# An antibody Fv against a Leifsonia polyketide cyclase/dehydrase

The target is a polyketide cyclase/dehydrase from Leifsonia, possibly a single domain of it: MATNETVLTIDIGASPERVFATLADLDGYPAWLPRTRTSAGGASSAKGTAYTDASLIGTAQGTVREYEPDRLLVFEQAAAPRRSGGSRLAITIRYELTPIDGGTRVVRRGAVSARGLIGIVRPLAAAAIASENRRTLRVLKEHLEQR

The starting design is an antibody Fv: VH: QVQLQQSGAELVKPGASVKLSCKASGYDFTDYNMYWVKQRPGQGLEWIGEILPVVGLTNFNEKFKSKATLTVDKSSSTAYMQLSSLTSEDSAVYYCTRDEFLDYWGQGTLVTVSA VL: DIQMTQSPASLSVSVGETVTITCRASENLYKSAAWYQQKQGKSPQLLVYAASNLKDGVPSRFSGSGSGTQYSLKINSLQSEDFGSYYCQHRHDLKITFGGGTKLEIK

A model of the two together, with the target as the first chain:
């Protein structure tokens, strides 16, 4: 089993409450992250909430694994991204929020592994996922700092 | 400064192909999708497709899927669109534009298809 | 496919007037709407993204609004440099659609 883990950190000039509310509003993603269509079908965001995520890279089915308001949000999802060579991937996305002077420090921990003992995380799939991760944090900051 | 510099006007015959270029500068080319847009004379804007340069993934308007081919050269920060089997309906200005918000546009390339 | 109607198709107005251009869609766009200005002979330029966010450098007399199926661009106190064509744009299912355009002409 192959695993890729990334840690990205960004400081956002918005309160932890505003950052968490934006990240947790699954049906609201298309407004600020328009290349991705995330949907929970109107379900309230909480631990165990199911969602779908669609982007140029592919589709994923996921759940909210951990939900601690203003502090911690964890998603787990299964995907077969374009450029994966048909491998199914398990993806964990962990957002850790810490108050700082003037805003919030956001730590995004991403883990990607191929499902099954013989699966491989292909380099092009990993590159596409890494690009999406950087874009997500960039546009999140831009969106929240408009206010 | 973000800049998108497009190649010069093309005069081509029906049935031919043409390859248009869009050279990017002032930003990390691989982190932003490139989009292509068609505008016929006196008419509106029509999306052709997009490409993610880091991995070459593309997505097309179905109308253009067999007409256009999108590629990039990461080392020169240049995006390309090839249009095939040209007809008079392909006579238009073609723009490249950056990012999902289409925040910066090239100057456009006029393609004229004439018998 | 989403049906999308931009209105009016053309508008003849005087400098100093206030103008509203609308885009209506057959389905919810989730505020993934943008507005572009194109002056004659020039490339389009982004004015508004995410329904209401003004791009840096765009004069504050421009504003965008809307939610659900209806979105508007408003130009307060029209200036002589504001004449040209305006397009709404949205995304749905990873597809990009432009409105038919509004030609804004001096009266």
């Amino acid at each position: 089993m192959a695993t890729n883990e990334t840690v990205l950190t960004i400081d956002i000039g918005a309160s932890p409450e505003r950052v968490f509310a934006t990240l947790a509003d699954l049906d609201g993603y298309p407004a600020w992250l328009p290349r991705t269509r995330t949907s929970a079908g109107g379900a309230s965001s909480a631990k165990g909430t199911a969602y779908t995520d669609a982007s140029l890279i592919g589709t994923a089915q996921g759940t909210v694994r951990e939900y601690e308001p203003d502090r911690l949000l964890v998603f787990e999802q299964a995907a077969a991204p374009r450029r994966s060579g048909g491998s199914r991937l398990a993806i964990t996305i962990r957002y850790e929020l810490t108050p700082i002077d003037g805003g919030t420090r956001v730590v995004r921990r991403g883990a990607v592994s191929a499902r099954g003992l013989i699966g491989i995380v292909r380099p092009l799939a990993a590159a596409a996922i890494a690009s999406e991760n950087r874009r997500t944090l960039r546009v999140l900051k831009e969106h929240l700092e408009q206010r | 400064q973000v800049q998108l510099q497009q190649s010069g006007a093309e005069l081509v015959k029906p049935g031919a192909s043409v390859k248009l270029s869009c050279k990017a500068s002032g930003y990390d080319f691989t982190d932003y999708n490139m989009y292509w847009v068609k505008q016929r004379p006196g008419q509106g804007l029509e999306w052709i497709g997009e490409i993610l340069p880091v991995v070459g993934l593309t997505n097309f308007n179905e109308k253009f899927k067999s007409k256009a081919t999108l590629t990039v050269d990461k080392s020169s920060s240049t995006a390309y669109m090839q249009l095939s089997s040209l007809t008079s309906e392909d006579s238009a200005v073609y723009y490249c534009t950056r990012d999902e918000f289409l925040d910066y546009w090239g100057q456009g390339t006029l393609v004229t298809v004439s018998a | 496919d989403i049906q999308m109607t931009q209105s009016p198709a053309s508008l003849s107005v005087s400098v100093g007037e206030t103008v509203t251009i609308t885009c209506r869609a057959s389905e919810n766009l989730y505020k993934s709407a943008a507005w572009y200005q194109q002056k004659q002979g020039k490339s389009p330029q982004l004015l508004v993204y995410a329904a209401s966010n003004l791009k840096d450098g765009v004069p504050s007399r421009f504003s965008g609004s809307g939610s659900g199926t209806q979105y508007s661009l408003k130009i307060n106190s029209l200036q002589s440099e504001d004449f040209g064509s305006y397009y709404c744009q949205h995304r749905h299912d990873l597809k990009i659609t432009f409105g038919g355009g509004t030609k804004l002409e001096i009266k």

Residues are numbered sequentially along each chain, without an antibody numbering scheme. All structures and outcomes here are computed predictions, plausible but untested by experiment.

The heavy chain lies against the target helix running through L124, R134 and R138. Heavy D31 and E100 form salt bridges with target R134 and R135, while CDR-H2 reaches the loops around target L56 and R83. The light chain covers target P30, P34 and R37 and extends to Q146. Each design is compared with the parent sequence, the best found up to that point.

## 1. Heavy V54W and light R91I

Under the heavy V54W, light R91I variant, interaction with the target is predicted to be strongly disfavoured. Heavy V54 in CDR-H2 only grazes target S131, and light R91 in CDR-L3 rests against target P34. The variant cannot be placed reliably on the target. Tryptophan may be too bulky beside the helix, or branched isoleucine may fit poorly where arginine lay.

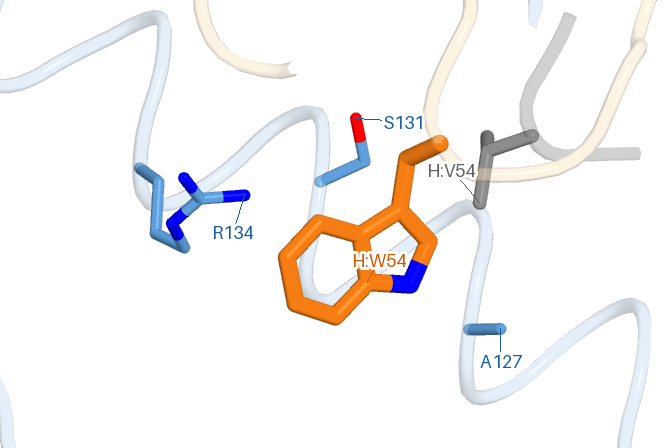
Heavy V54W near target A127, S131 and R134, with the old side chain gray, the new one orange and target residues blue. Only one of the repeated predictions is pictured each time, with dashes for its possible hydrogen bonds; the text follows the consensus of the predictions, so the two can differ.

## 2. Heavy L57N

If heavy L57N were made, predicted binding would be compromised. This CDR-H2 leucine nestles among target L56, I57, R82 and R83. Asparagine instead hydrogen-bonds to R83 and the L56 backbone. Despite further new hydrogen bonds to target S131, the exchange does not pay, which suggests that nonpolar packing matters more here.

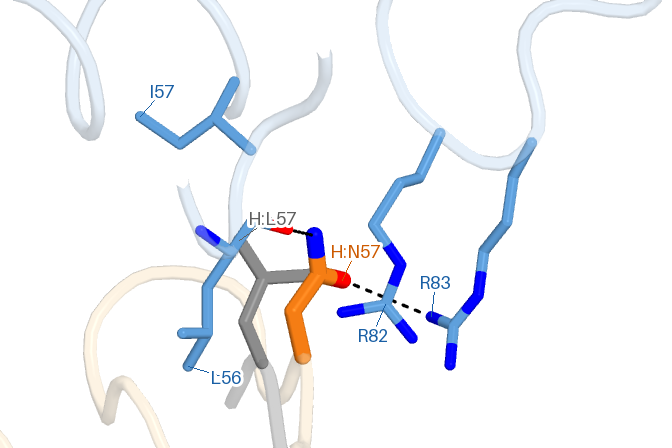
Heavy L57N among target L56, I57, R82 and R83.

## 3. Heavy Y32Q, light Y30D and light L94Y

The heavy Y32Q, light Y30D, light L94Y variant is predicted to bind far worse. In the parent sequence, heavy Y32 lies against target R138, light Y30 against P30 and light L94 against S55. No dependable pose emerges for the variant. Losing the aromatic rings or crowding the S55 loop could each be responsible.

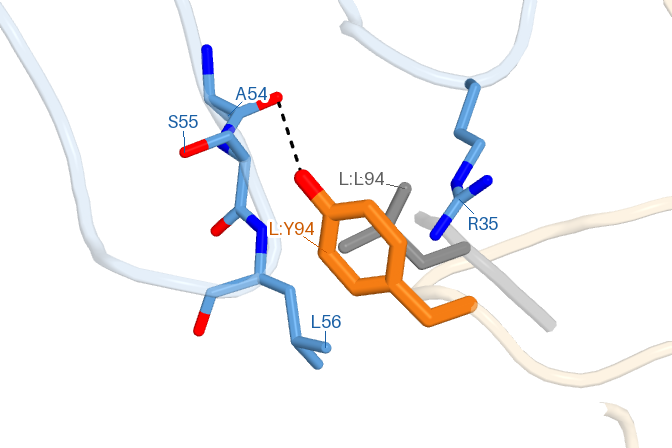
Light L94Y beside target R35, A54, S55 and L56.

## 4. Light Y30R

Light Y30R probably leaves the Fv binding more tightly in the model. The CDR-L1 tyrosine simply leans on target P30. Arginine keeps that contact, adds a salt bridge to D27 and hydrogen-bonds to the backbones of D27 and T38. These gains apparently outweigh the nearby positive charge of target R37. This design becomes the parent sequence.

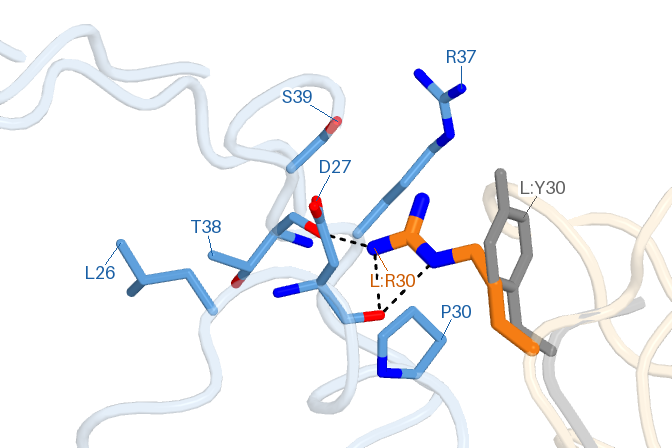
Light Y30R with target D27, P30, R37 and T38.

## 5. Light R30F

The light R30F variant's predicted affinity sinks below that of the parent sequence. Phenylalanine contacts target P30 and R37 and removes the like-charge pairing, but gives up the D27 salt bridge and the backbone hydrogen bonds. Since tyrosine also trails arginine, those polar interactions seem worth more than a ring.

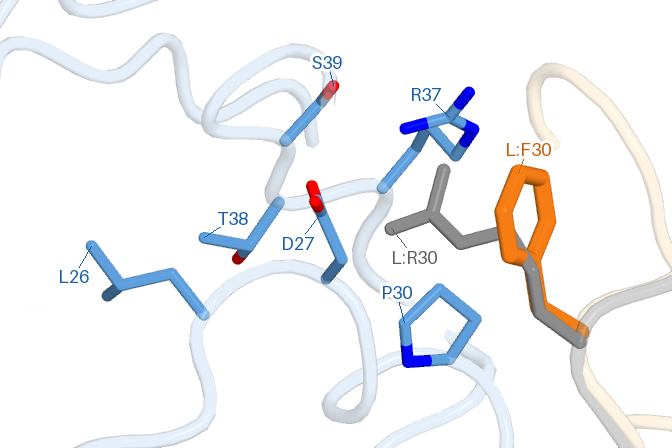
Light R30F with target D27, P30, R37 and T38.

## 6. Light R30M, Y49I and N53T

Should light R30M, Y49I and N53T be adopted, the target is expected to be held more weakly. Of the arginine's contacts, methionine retains only target P30. Framework Y49 loses its hydrogen bond to target Q146, and N53 in CDR-L2 loses its bond to H143. Each mutation sheds polar contacts, so the cost cannot be assigned to just one.

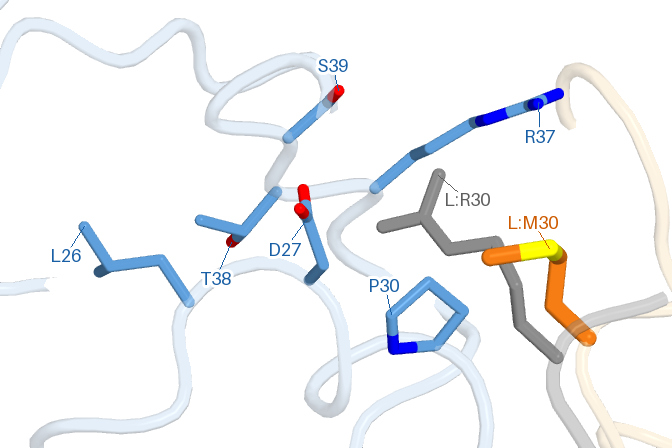
Light R30M with target D27, P30, R37 and T38.

## 7. Light H92Y and I96L

Under the light H92Y, I96L variant, interaction with the target is predicted to be favoured. Neither original CDR-L3 residue makes a lasting contact. Light Y92 now reaches target P30 and R37, a proline and an arginine that both suit an aromatic ring, while light L96 stays clear. Heavy D99 also gains a salt bridge to target R35, as heavy N33 loses its hydrogen bond there. The tyrosine is the likelier contributor, though it is not tested alone. Both mutations are carried forward.

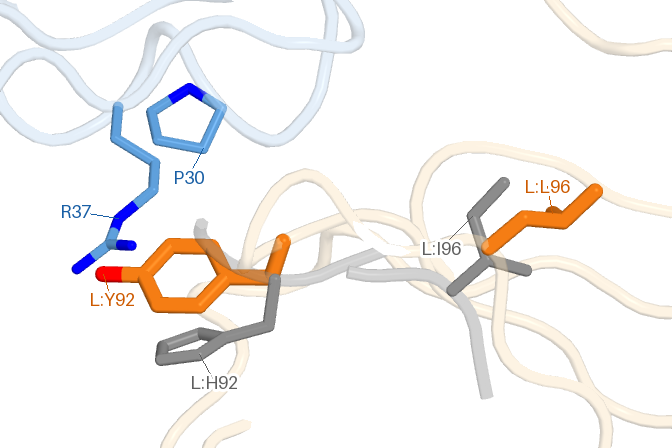
Light H92Y and I96L with target P30 and R37.

## 8. Heavy L52G and D99H

If heavy L52G and D99H were made, predicted binding would be severely compromised. Heavy L52 just brushes target S131, whereas heavy D99 in CDR-H3 pairs with R35. The model finds no convincing placement for the variant. Histidine removes the negative charge facing R35, and glycine may loosen CDR-H2; either could matter.

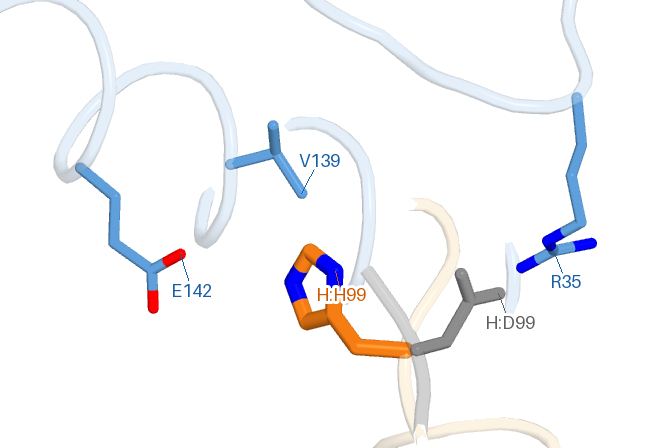
Heavy D99H near target R35, V139 and E142, with the variant laid onto the parent sequence's pose.

## 9. Heavy V55I

The heavy V55I variant is predicted to bind about as well as the parent sequence. This CDR-H2 valine sits against target L124, A127 and A128, with a backbone hydrogen bond to R83. Isoleucine keeps that bond and the L124 contact but loses the alanines. The extra carbon seems to buy nothing, and valine stays.

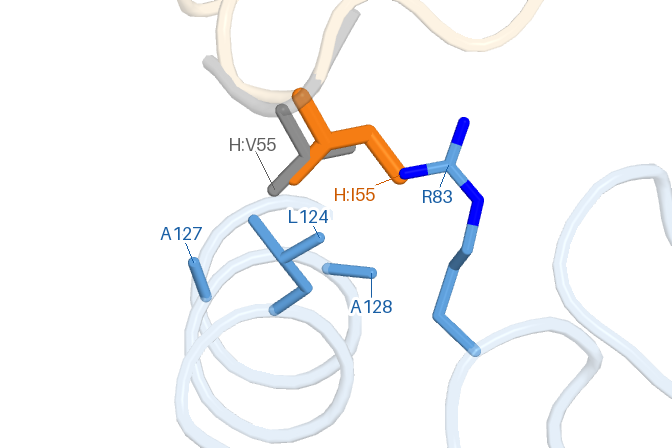
Heavy V55I with target R83, L124, A127 and A128.

## 10. Heavy E50V, V54M and N59V

Heavy E50V, V54M and N59V probably leave the Fv binding far less tightly in the model. In CDR-H2, E50 lies at the fringe of target R35 and L56, V54 skims A127 and S131, and N59 contacts L56. The variant has no trustworthy pose. Losing an acid near R35 may hurt, as may enlarging position 54, but neither change is isolated.

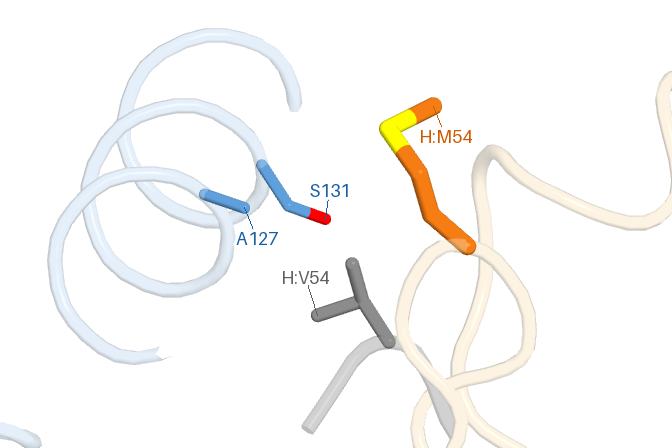
Heavy V54M beside target A127 and S131.

## 11. Heavy D31H, L52T and E100I

The predicted affinity of the heavy D31H, L52T, E100I variant falls far below that of the parent sequence. Heavy D31 in CDR-H1 engages target S131, R134 and R138, heavy E100 in CDR-H3 forms salt bridges with R135 and R138, and heavy L52 is marginal. The variant's placement is uncertain. Stripping both acids from an arginine-rich helix is the most plausible cause.

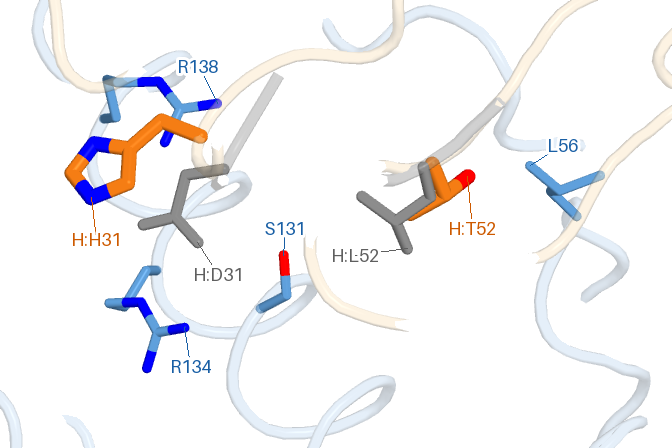
Heavy D31H and L52T near target L56, S131, R134 and R138, with the variant laid onto the parent sequence's pose.

## 12. Light K31W and D56N

Should light K31W and D56N be adopted, the target is expected to be held more weakly. Before and after, light position 31 in CDR-L1 only grazes target A31, and light position 56 in CDR-L2 only grazes Q146. These local contacts do not explain the result. Farther away, heavy D31 loses hydrogen bonds to target S131 and R138, perhaps reflecting a shifted pose.

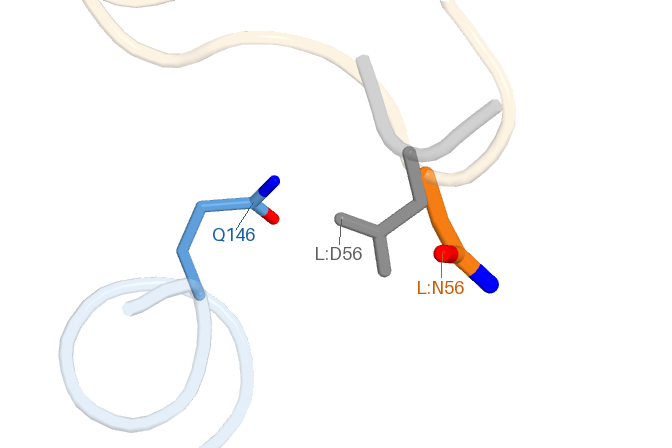
Light D56N beside target Q146.

## 13. Heavy T58V and light Y92R

Under the heavy T58V, light Y92R variant, interaction with the target is predicted to be strongly disfavoured. Heavy V58 preserves the threonine's backbone hydrogen bond to target R82. Light R92 still touches target P30, but replaces the ring against R37 with a like charge. Repulsion is a reasonable suspect, since this arginine, unlike light R30, gains no compensating salt bridge. The valine may also contribute.

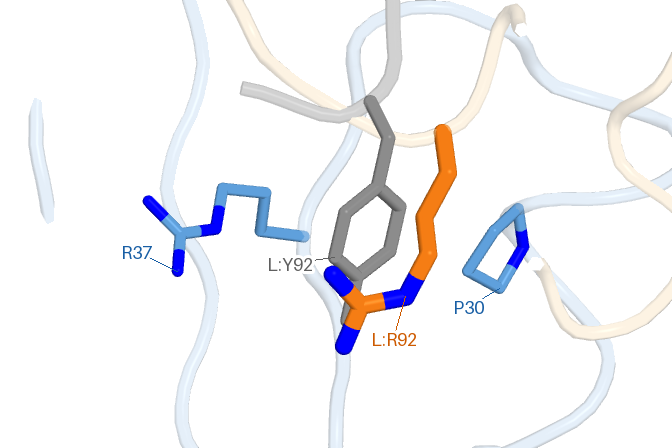
Light Y92R with target P30 and R37.

## 14. Light D56E

If light D56E were made, predicted binding would be essentially untouched. The aspartate makes only glancing contact with target Q146, and glutamate makes none that persists. Keeping the charge at such a peripheral site apparently changes little, and the parent sequence stands.

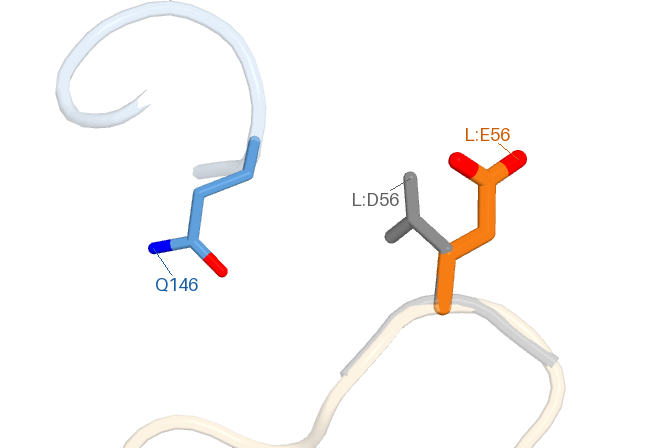
Light D56E beside target Q146.

## 15. Heavy N33L, heavy E100D and light K95P

The heavy N33L, heavy E100D, light K95P variant is predicted to bind better. Heavy L33 in CDR-H1 touches target R35 more lightly than asparagine did, while heavy Y35 gains a hydrogen bond and heavy E50 a salt bridge to that arginine. The shorter heavy D100 gives up target R135 but keeps R138 and V139, and heavy D31 now also forms a salt bridge with R138.

Light position 95 makes no lasting contact either way, though proline may stiffen CDR-L3. The rearranged polar contacts may offset some lost CDR-H2 contacts, but no single mutation can be credited. All three enter the parent sequence.

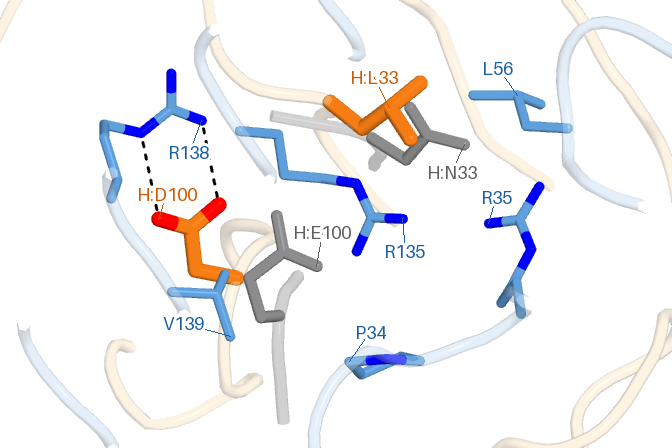
Heavy E100D and N33L with target R35, L56, R135, R138 and V139.

## 16. Light K31Y and D56N

Light K31Y and D56N probably leave the Fv binding just as tightly in the model. Tyrosine settles against target A31, which lysine only brushes. Asparagine keeps the aspartate's contact with target Q146 and adds hydrogen bonds to it. These edge contacts bring no clear gain, perhaps because water satisfies such exposed groups equally well. Neither mutation is kept.

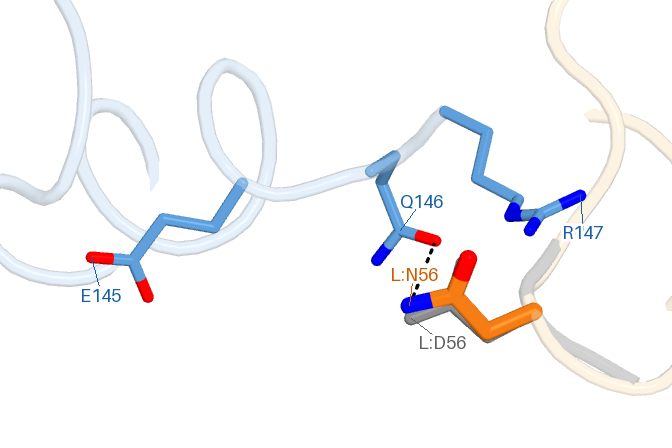
Light D56N with target E145, Q146 and R147.

## The final design

The best overall is design 15, predicted to bind far better than the start, with a confidently modelled interface. It carries heavy N33L and E100D, and light Y30R, H92Y, K95P and I96L.

Its sequence is: VH: QVQLQQSGAELVKPGASVKLSCKASGYDFTDYLMYWVKQRPGQGLEWIGEILPVVGLTNFNEKFKSKATLTVDKSSSTAYMQLSSLTSEDSAVYYCTRDDFLDYWGQGTLVTVSA VL: DIQMTQSPASLSVSVGETVTITCRASENLRKSAAWYQQKQGKSPQLLVYAASNLKDGVPSRFSGSGSGTQYSLKINSLQSEDFGSYYCQHRYDLPLTFGGGTKLEIK

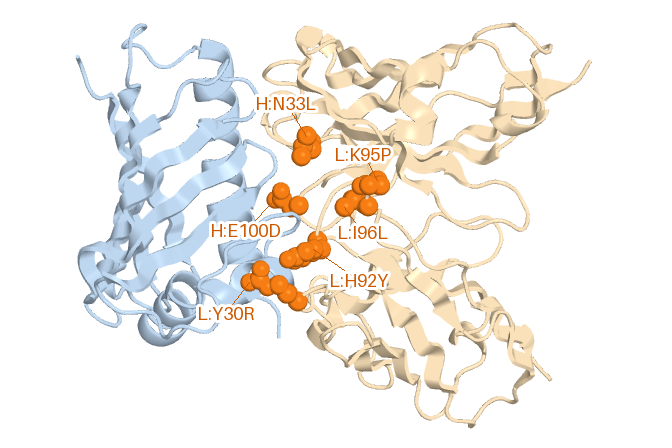
The final complex, with the target pale blue, the binder pale orange and side chains that differ from the start as orange spheres.

## What this target wants from a binder

The predictions favour acids facing the target's arginines: heavy D31 at R134 and R138, heavy D100 at R138, heavy E50 at R35 and light D93 at R37. Target D27 calls for the opposite charge, and arginine at light 30 outperforms both tyrosine and phenylalanine.

Around these charges, the favoured design has tyrosine at light 92 against target P30 and R37, at heavy 32 against R138, and at light 49 by H143 and Q146. Heavy 57 prefers leucine to asparagine near target R83, and heavy 55 accepts valine or isoleucine against L124.

The predictions argue against removing the heavy-chain acids, placing an uncompensated positive charge beside target R37, or enlarging heavy 54, although each warning rests on combined mutations. The changes tried at light 31 and 56, on the rim of the interface, offer no predicted gain.